Nanobody design against an archaeal ArsR-type helix-turn-helix protein

The site on this archaeal HTH ArsR-type domain-containing protein posed a problem of mixed chemistry. It was largely helical, with leucine and isoleucine side chains lying among acidic and basic ones. A binder had to cover the nonpolar patches without burying a charge unpaired or meeting it with one of the same sign.

Target sequence: MRNVNRGLASRSKIIDAMEKGKTRINEISEKTGLTESCVSHHLRLLLRQRVVSSAVVGRGNRWSLTKYGQEKLG

Starting nanobody (VHH): QVQLQESGGGLVQAGGSLRLSCAASERTSSVFGMGWFRQAPGREREFLAQIRRRSGVAYYAESVKDRTTISRDNAKNTVYLEMNNLNADDTGIYFCAALVYYGGGRASNYQYWGQGTQVTVSS

A model of the two together, with the target as the first chain:
């Protein structure tokens, strides 16, 4: 059985961290208390929803909230 | 669990401002965000603004963002809406709503609603 509320809560925490300026998986993981694997999983879901985007900057991906996602989020 | 009560509605002159308050029960710390909607007669509820409970970041509908401000006082569990330069199209019932998990301006995403407060803009 899928736990929809737990996934929703995790993605909500990730968005809160990103609104506070976190852009890397390790930073989001530290801020949210979620594992990096969990953060990566939910970022991919948010990417499919167009809530976030990623770009390669230097040695890794930087994740940001999109304008579409910011408007659709609220 | 979350009870919301709007106040500050009433009659306002065209060109004037509205200032609404939404008092929430003490359980608002568990919500993702608080929003304001309005509903004119014969129309669907229209999203106006949302403020994030923890970050304080605010989001606005394009149609009103030039003249609208949402703010919060977490100590009082209260969210405020100010809207300036009112006209007759702003007449309607204004609702406060709470969003438990991330989501946008669709009314179906909000789990808790106030009873609404009437705002009427006179010419």
């Amino acid at each position: 059985m899928r736990n929809v509320n737990r996934g929703l809560a995790s993605r909500s925490k990730i968005i809160d961290a990103m609104e506070k300026g976190k852009t890397r998986i390790n930073e989001i993981s530290e801020k949210t208390g979620l594992t990096e694997s969990c953060v990566s999983h939910h970022l991919r879901l948010l990417l499919r929803q167009r809530v976030v985007s990623s770009a390669v900057v230097g040695r890794g991906n930087r994740w940001s909230l999109t304008k579409y996602g910011q408007e659709k989020l609220g | 669990q979350v009870q919301l009560q709007e106040s500050g509605g009433g009659l306002v002159q065209a060109g004037g401002s509205l200032r609404l308050s939404c008092a929430a029960s003490e359980r608002t710390s568990s919500v993702f965000g608080m929003g304001w909607f309005r509903q004119a007669p014969g129309r669907e509820r229209e999203f106006l603004a949302q403020i994030r409970r923890r970050s304080g970041v605010a989001y606005y509908a394009e149609s009103v963002k030039d003249r609208t401000t949402i703010s919060r006082d977490n100590a009082k569990n209260t969210v405020y809406l100010e809207m300036n330069n009112l006209n007759a199209d702003d007449t309607g019932i204004y609702f406060c709503a709470a969003l438990v998990y991330y989501g946008g301006g669709r009314a179906s995403n909000y789990q808790y609603w106030g009873q609404g407060t009437q705002v009427t803009v006179s010419s």

All structures and outcomes here came from computation, and none was measured. Each candidate was built from, and compared with, the best design so far, called the parent. Swaps were always in the nanobody, which is numbered sequentially rather than by an antibody scheme.

Candidate 1. Y101I and G103A were made together in CDR3, where Y101 lay against target N5, L8 and A9 and G103 grazed K72. The result was a large predicted loss. No reliable binding pose emerged, so neither swap could be singled out.

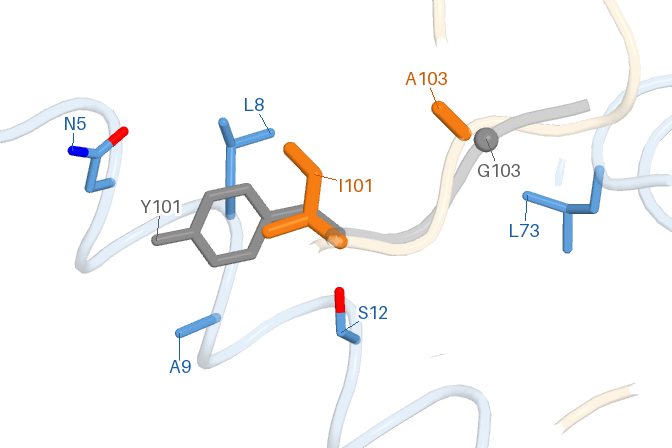
Y101I and G103A on the parent's pose near target N5, L8, A9, S12 and L73, with old side chains gray, new ones orange and target residues blue. These views use one predicted model apiece and draw its polar contacts as dashes; the text goes by what most predictions agree on, which may be fewer bonds.

Candidate 2. R54S replaced a CDR2 arginine that only brushed target D16 and K20. This gave a predicted gain and became the parent. The serine hydrogen-bonded to both residues, and the backbone of neighboring nanobody S55 gained a bond to D16. A short hydroxyl probably suited this acid and base pair better than a long cation did.

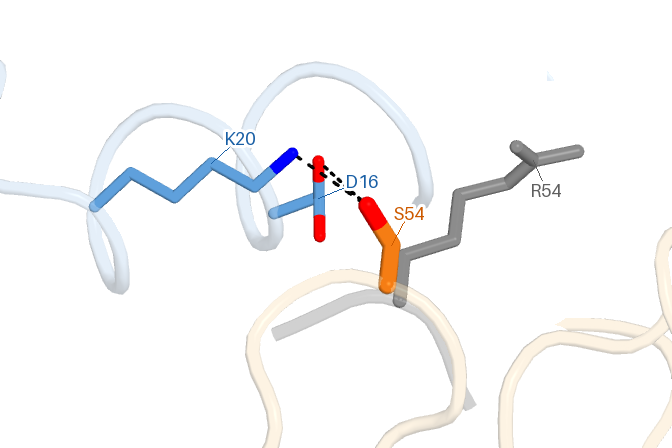
R54S beside target D16 and K20.

Candidate 3. Y102S removed a CDR3 ring that lay among target L8, R11, S12, I15, L46 and L73. The tyrosine also hydrogen-bonded to R11 and, through its backbone, to S12. A large predicted loss followed, with no dependable pose. Serine was presumably too small to cover this largely nonpolar patch.

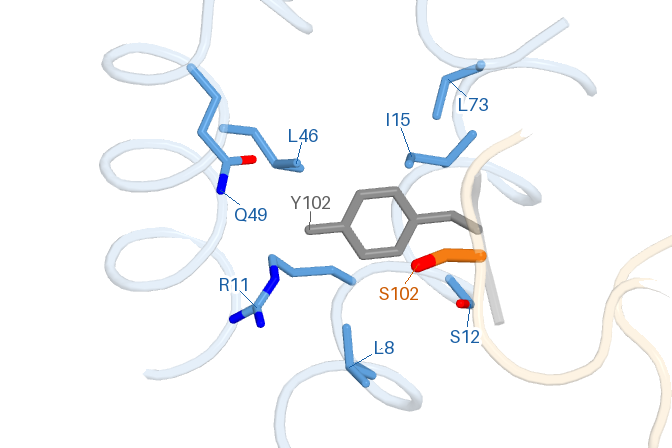
Y102S on the parent's pose among target L8, R11, S12, I15, L46 and L73.

Candidate 4. F32Q changed the CDR1 phenylalanine resting on target S12 and I15. The predicted loss was large, and the complex could not be placed with confidence. A flexible polar amide was probably a poor substitute for a flat nonpolar ring against this helix.

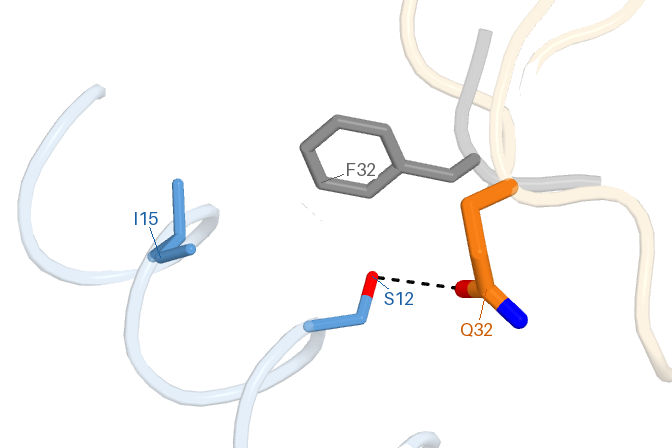
F32Q beside target S12 and I15.

Candidate 5. Y59T shortened a CDR2 tyrosine that hydrogen-bonded to target E19 and leaned on Q70 and G74. It brought a large predicted loss and left the pose uncertain. Threonine kept a hydroxyl but likely lacked the reach to span E19 and the end of the target chain.

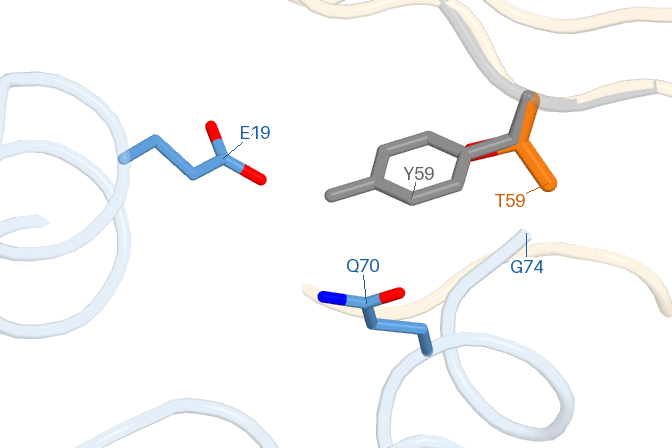
Y59T on the parent's pose near target E19, Q70 and G74.

Candidate 6. F32L was paired with S55K. F32 touched target S12 and I15, while S55 in CDR2 hydrogen-bonded to E19, bonded to D16 through its backbone and lay against K20. The pair produced a large predicted loss with no settled pose. Removing the ring or bringing a lysine near target K20 might each have contributed.

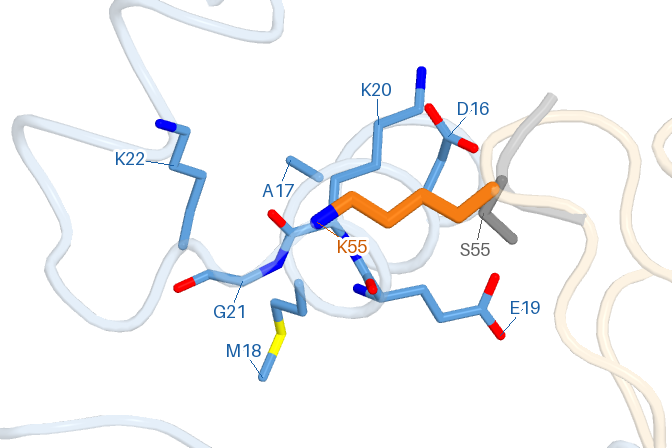
S55K on the parent's pose near target D16, E19 and K20.

Candidate 7. L99I and G103K both fell in CDR3. L99 had no lasting target contact, and G103 skimmed target K72 and L73. A predicted gain made this the parent. I99 stayed off the target, while K103 lay against L8. Nanobody F47 picked up target L73, and S55 and Y59 settled against E19, although Y102 let go of L8 and R11. The lysine's aliphatic stem may have helped cover L8, but the swaps were never separated.

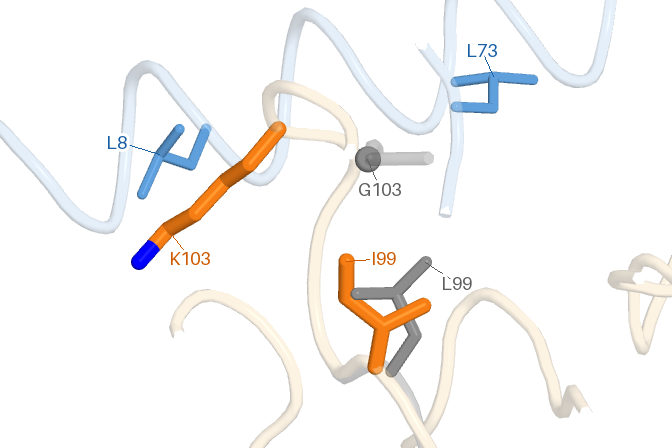
G103K and L99I with target L8 and L73.

Candidate 8. S55P replaced the serine that bonded to target D16 and E19 and touched K20. The outcome was a large predicted loss. Proline held no steady contact, and nanobody S54 lost its bonds to D16 and K20. A new salt bridge from nanobody R53 to D16 did not compensate. Lacking both a hydroxyl and a backbone NH, proline probably dismantled the loop's hydrogen-bond network.

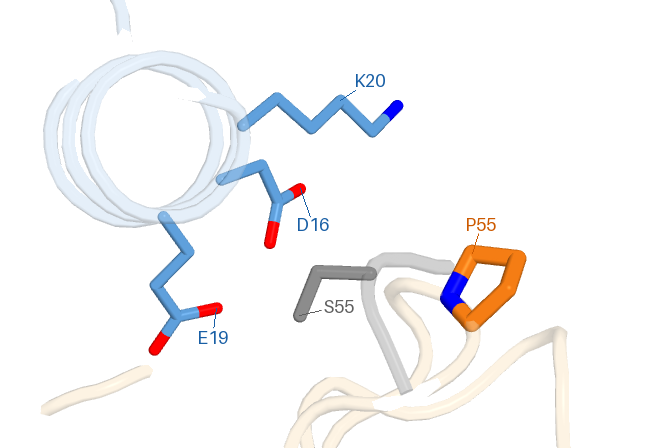
S55P near target D16, E19 and K20.

Candidate 9. S54W and V57R enlarged two CDR2 residues, the serine bonded to target D16 and K20 and the valine resting on E19. Together they gave a large predicted loss. W54 lay against D16 without the serine's hydrogen bonds, and R57 touched E19 without forming a salt bridge. The missing bonds were a plausible cause, though neither swap was tried alone.

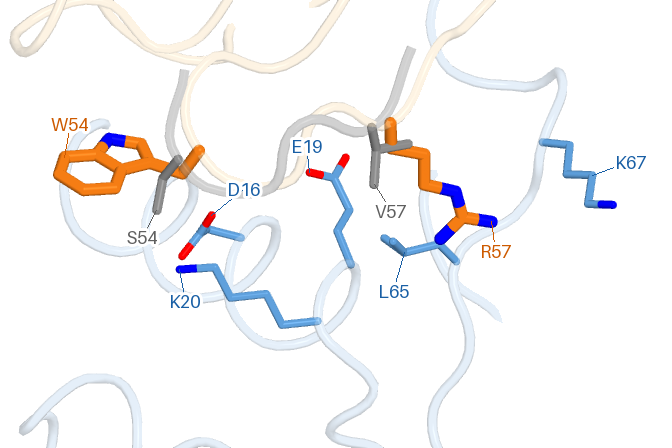
S54W and V57R near target D16, E19, K20, L65 and K67.

Candidate 10. S54D put an acid in place of the hydroxyl linking target D16 and K20. This was a predicted loss. The aspartate kept neither hydrogen bond and sat close to D16, so repulsion between the acids likely outweighed any attraction to K20.

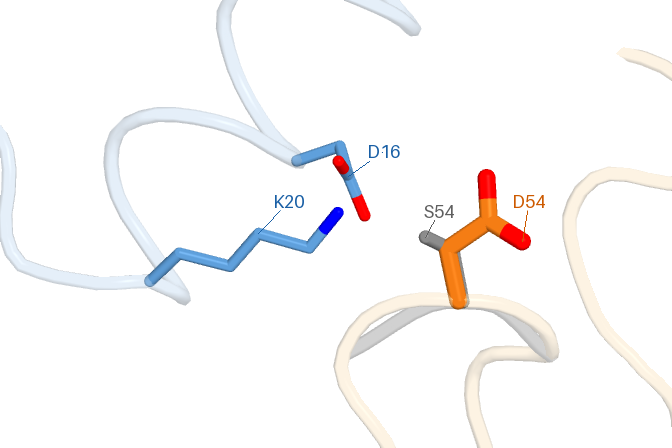
S54D beside target D16 and K20.

Candidate 11. F32L, this time alone, replaced the ring on target S12 and I15. The predicted loss was large, and no trustworthy pose remained. This swap could therefore have sufficed to undo candidate 6. Hydrophobicity alone seemed insufficient here, suggesting that the ring's shape mattered.

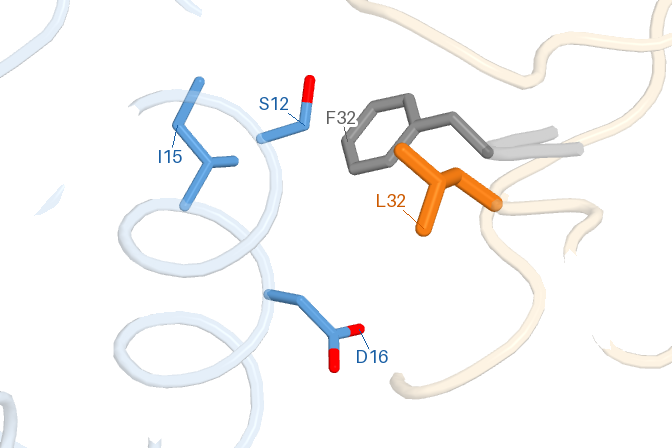
F32L near target S12, I15 and D16.

Candidate 12. Y101S trimmed the CDR3 tyrosine lying on target N5, L8 and A9. It yielded a predicted gain and was carried forward. The serine only grazed L8 and S12, but other nanobody contacts shifted: R52 bonded to the backbone of target L73, Y59 reached G74 and Y102 regained L8. Nanobody E62 no longer sat near target E71, a like charge, while F32 lost I15 and F47 lost L73. Shedding bulk may have let the nanobody seat itself better.

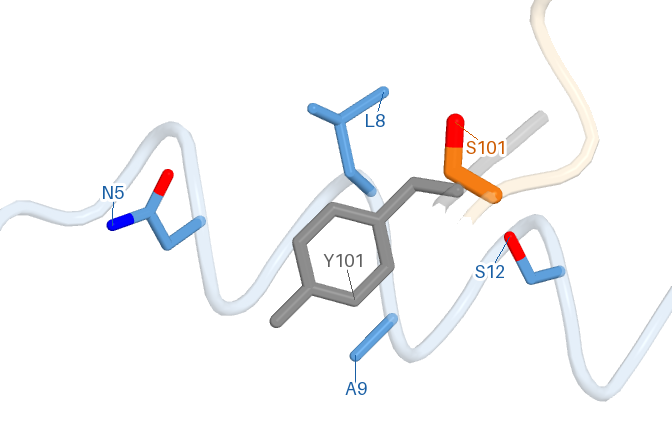
Y101S near target N5, L8, A9 and S12.

Candidate 13. Y110E changed a CDR3 tyrosine hydrogen-bonded to the backbone of target G74. A large predicted loss resulted, without a credible pose. Glutamate could not ordinarily donate a hydrogen bond, and its charge may have been unwelcome at the target's C-terminus.

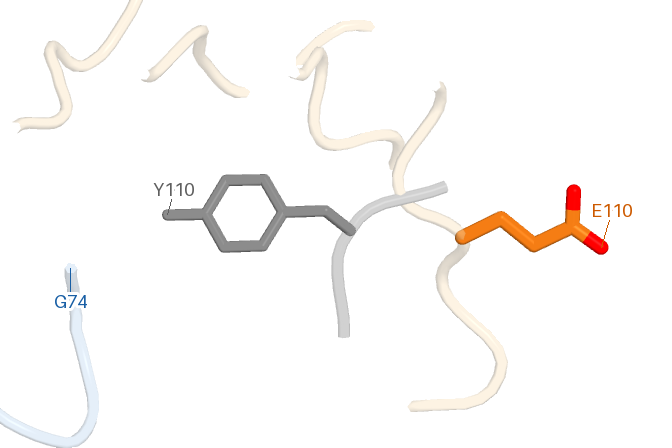
Y110E on the parent's pose beside target G74.

Candidate 14. S101W and K103L altered the serine that brushed target L8 and S12 and the lysine that lay on L8. The combination was a large predicted loss, and its pose was unresolved. Crowding by tryptophan would be consistent with candidate 12, but the leucine could not be excluded as a cause.

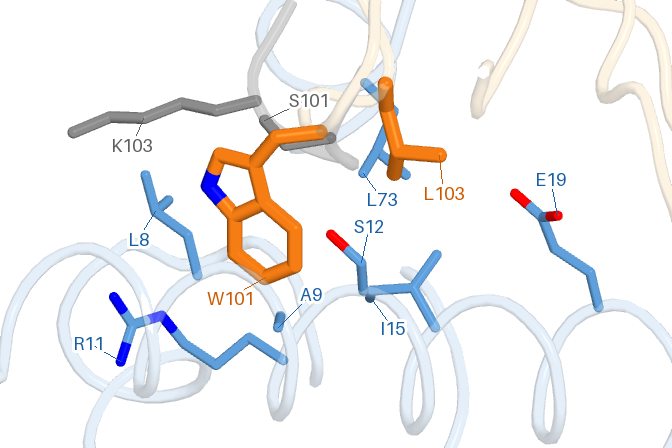
S101W and K103L on the parent's pose near target L8, A9, R11 and S12.

Candidate 15. G105R added a side chain to a CDR3 glycine whose backbone bonded to that of target G74. A predicted loss ensued. The arginine lay against E71 and bonded to its backbone, and nanobody Y59 gained a bond to Q70. However, the backbone link to G74 disappeared, as did nanobody F47's contact with G74 and the hold of R52 and Y59 on L73. Glycine probably allowed a closer approach to the target's tail.

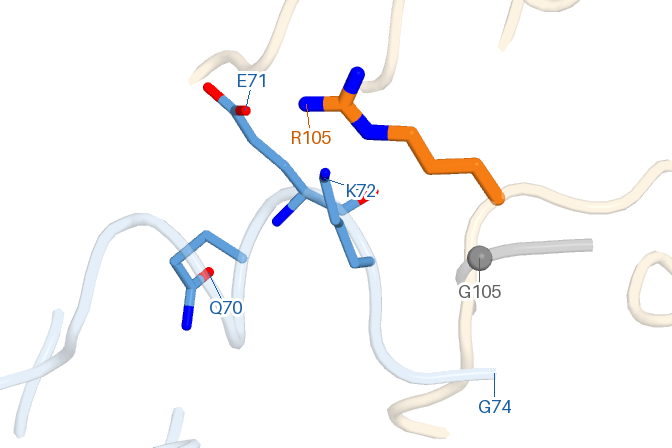
G105R near target Q70, E71, K72 and G74.

Candidate 16. F32H exchanged the ring resting on target S12 for a smaller, polar one. It led to a large predicted loss, with no convincing placement. Taken with the glutamine and leucine results, this suggested a need for both ring shape and nonpolar character.

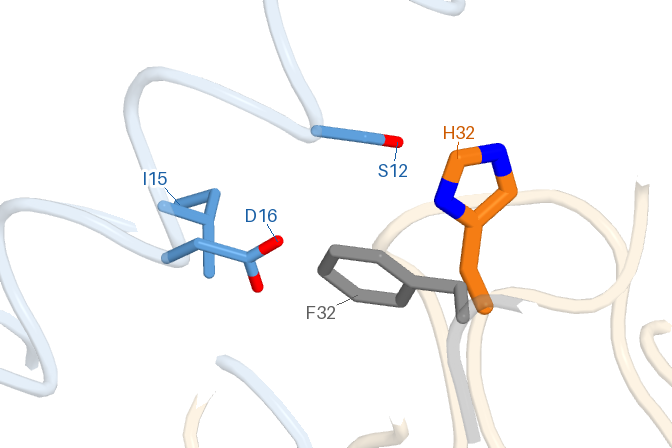
F32H near target S12, I15 and D16.

Candidate 17. S55N came with G105K. S55 bonded to target E19 and touched K20, while G105 made its backbone link to G74. The predicted loss was large and no pose was dependable. Both swaps enlarged small residues at close contacts, but their effects could not be separated.

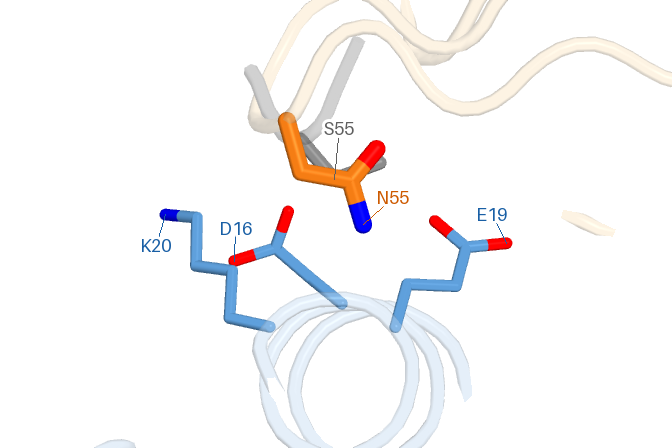
S55N on the parent's pose near target D16, E19 and K20.

Candidate 18. Y102W enlarged the ring that sat among target L8, R11, S12, I15, L46 and L73 and bonded to R11 and S12. This registered as a predicted loss. Tryptophan kept most contacts and added V51, but lost L8 and the hydrogen bond to R11, while nanobody S55 lay less closely on E19. The patch apparently accepted another aromatic ring but preferred tyrosine's size and hydroxyl.

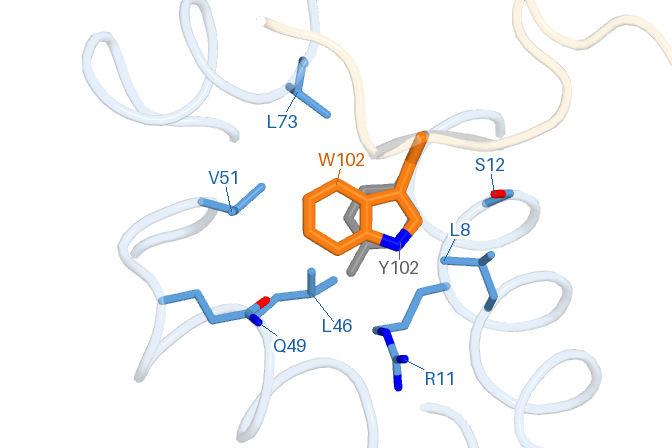
Y102W among target L8, R11, S12, L46, V51 and L73.

The best design was candidate 12, carrying R54S, L99I, Y101S and G103K. It represented a large predicted gain over the start and had a confidently modelled interface.

Final sequence: QVQLQESGGGLVQAGGSLRLSCAASERTSSVFGMGWFRQAPGREREFLAQIRRSSGVAYYAESVKDRTTISRDNAKNTVYLEMNNLNADDTGIYFCAAIVSYKGGRASNYQYWGQGTQVTVSS

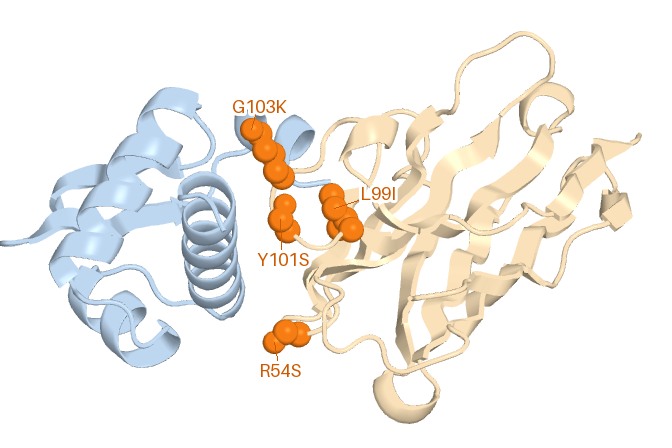
The final complex, with the target pale blue, the nanobody pale orange and side chains differing from the start shown as orange spheres.

Overall, the predictions favored aromatic anchors in the nanobody: Y102 on the patch around target L8, I15, L46 and L73, F32 against S12, and Y59 spanning E19 and the C-terminal residues. At target D16, E19 and K20, they favored small hydroxyls at nanobody 54 and 55, alongside a salt bridge from R52 to E19. At the target's tail, they favored the backbone bonds of nanobody G104 and G105 and the bond from Y110 to G74, contacts that could differ if the full protein continues past that residue. Serine was preferred to tyrosine at nanobody 101, while K103 and I99 were supported only as a pair. The changes to avoid, on these predictions, were replacing the aromatic anchors, adding an acid at nanobody 54 or 110, placing proline at 55 and putting a long side chain at 105.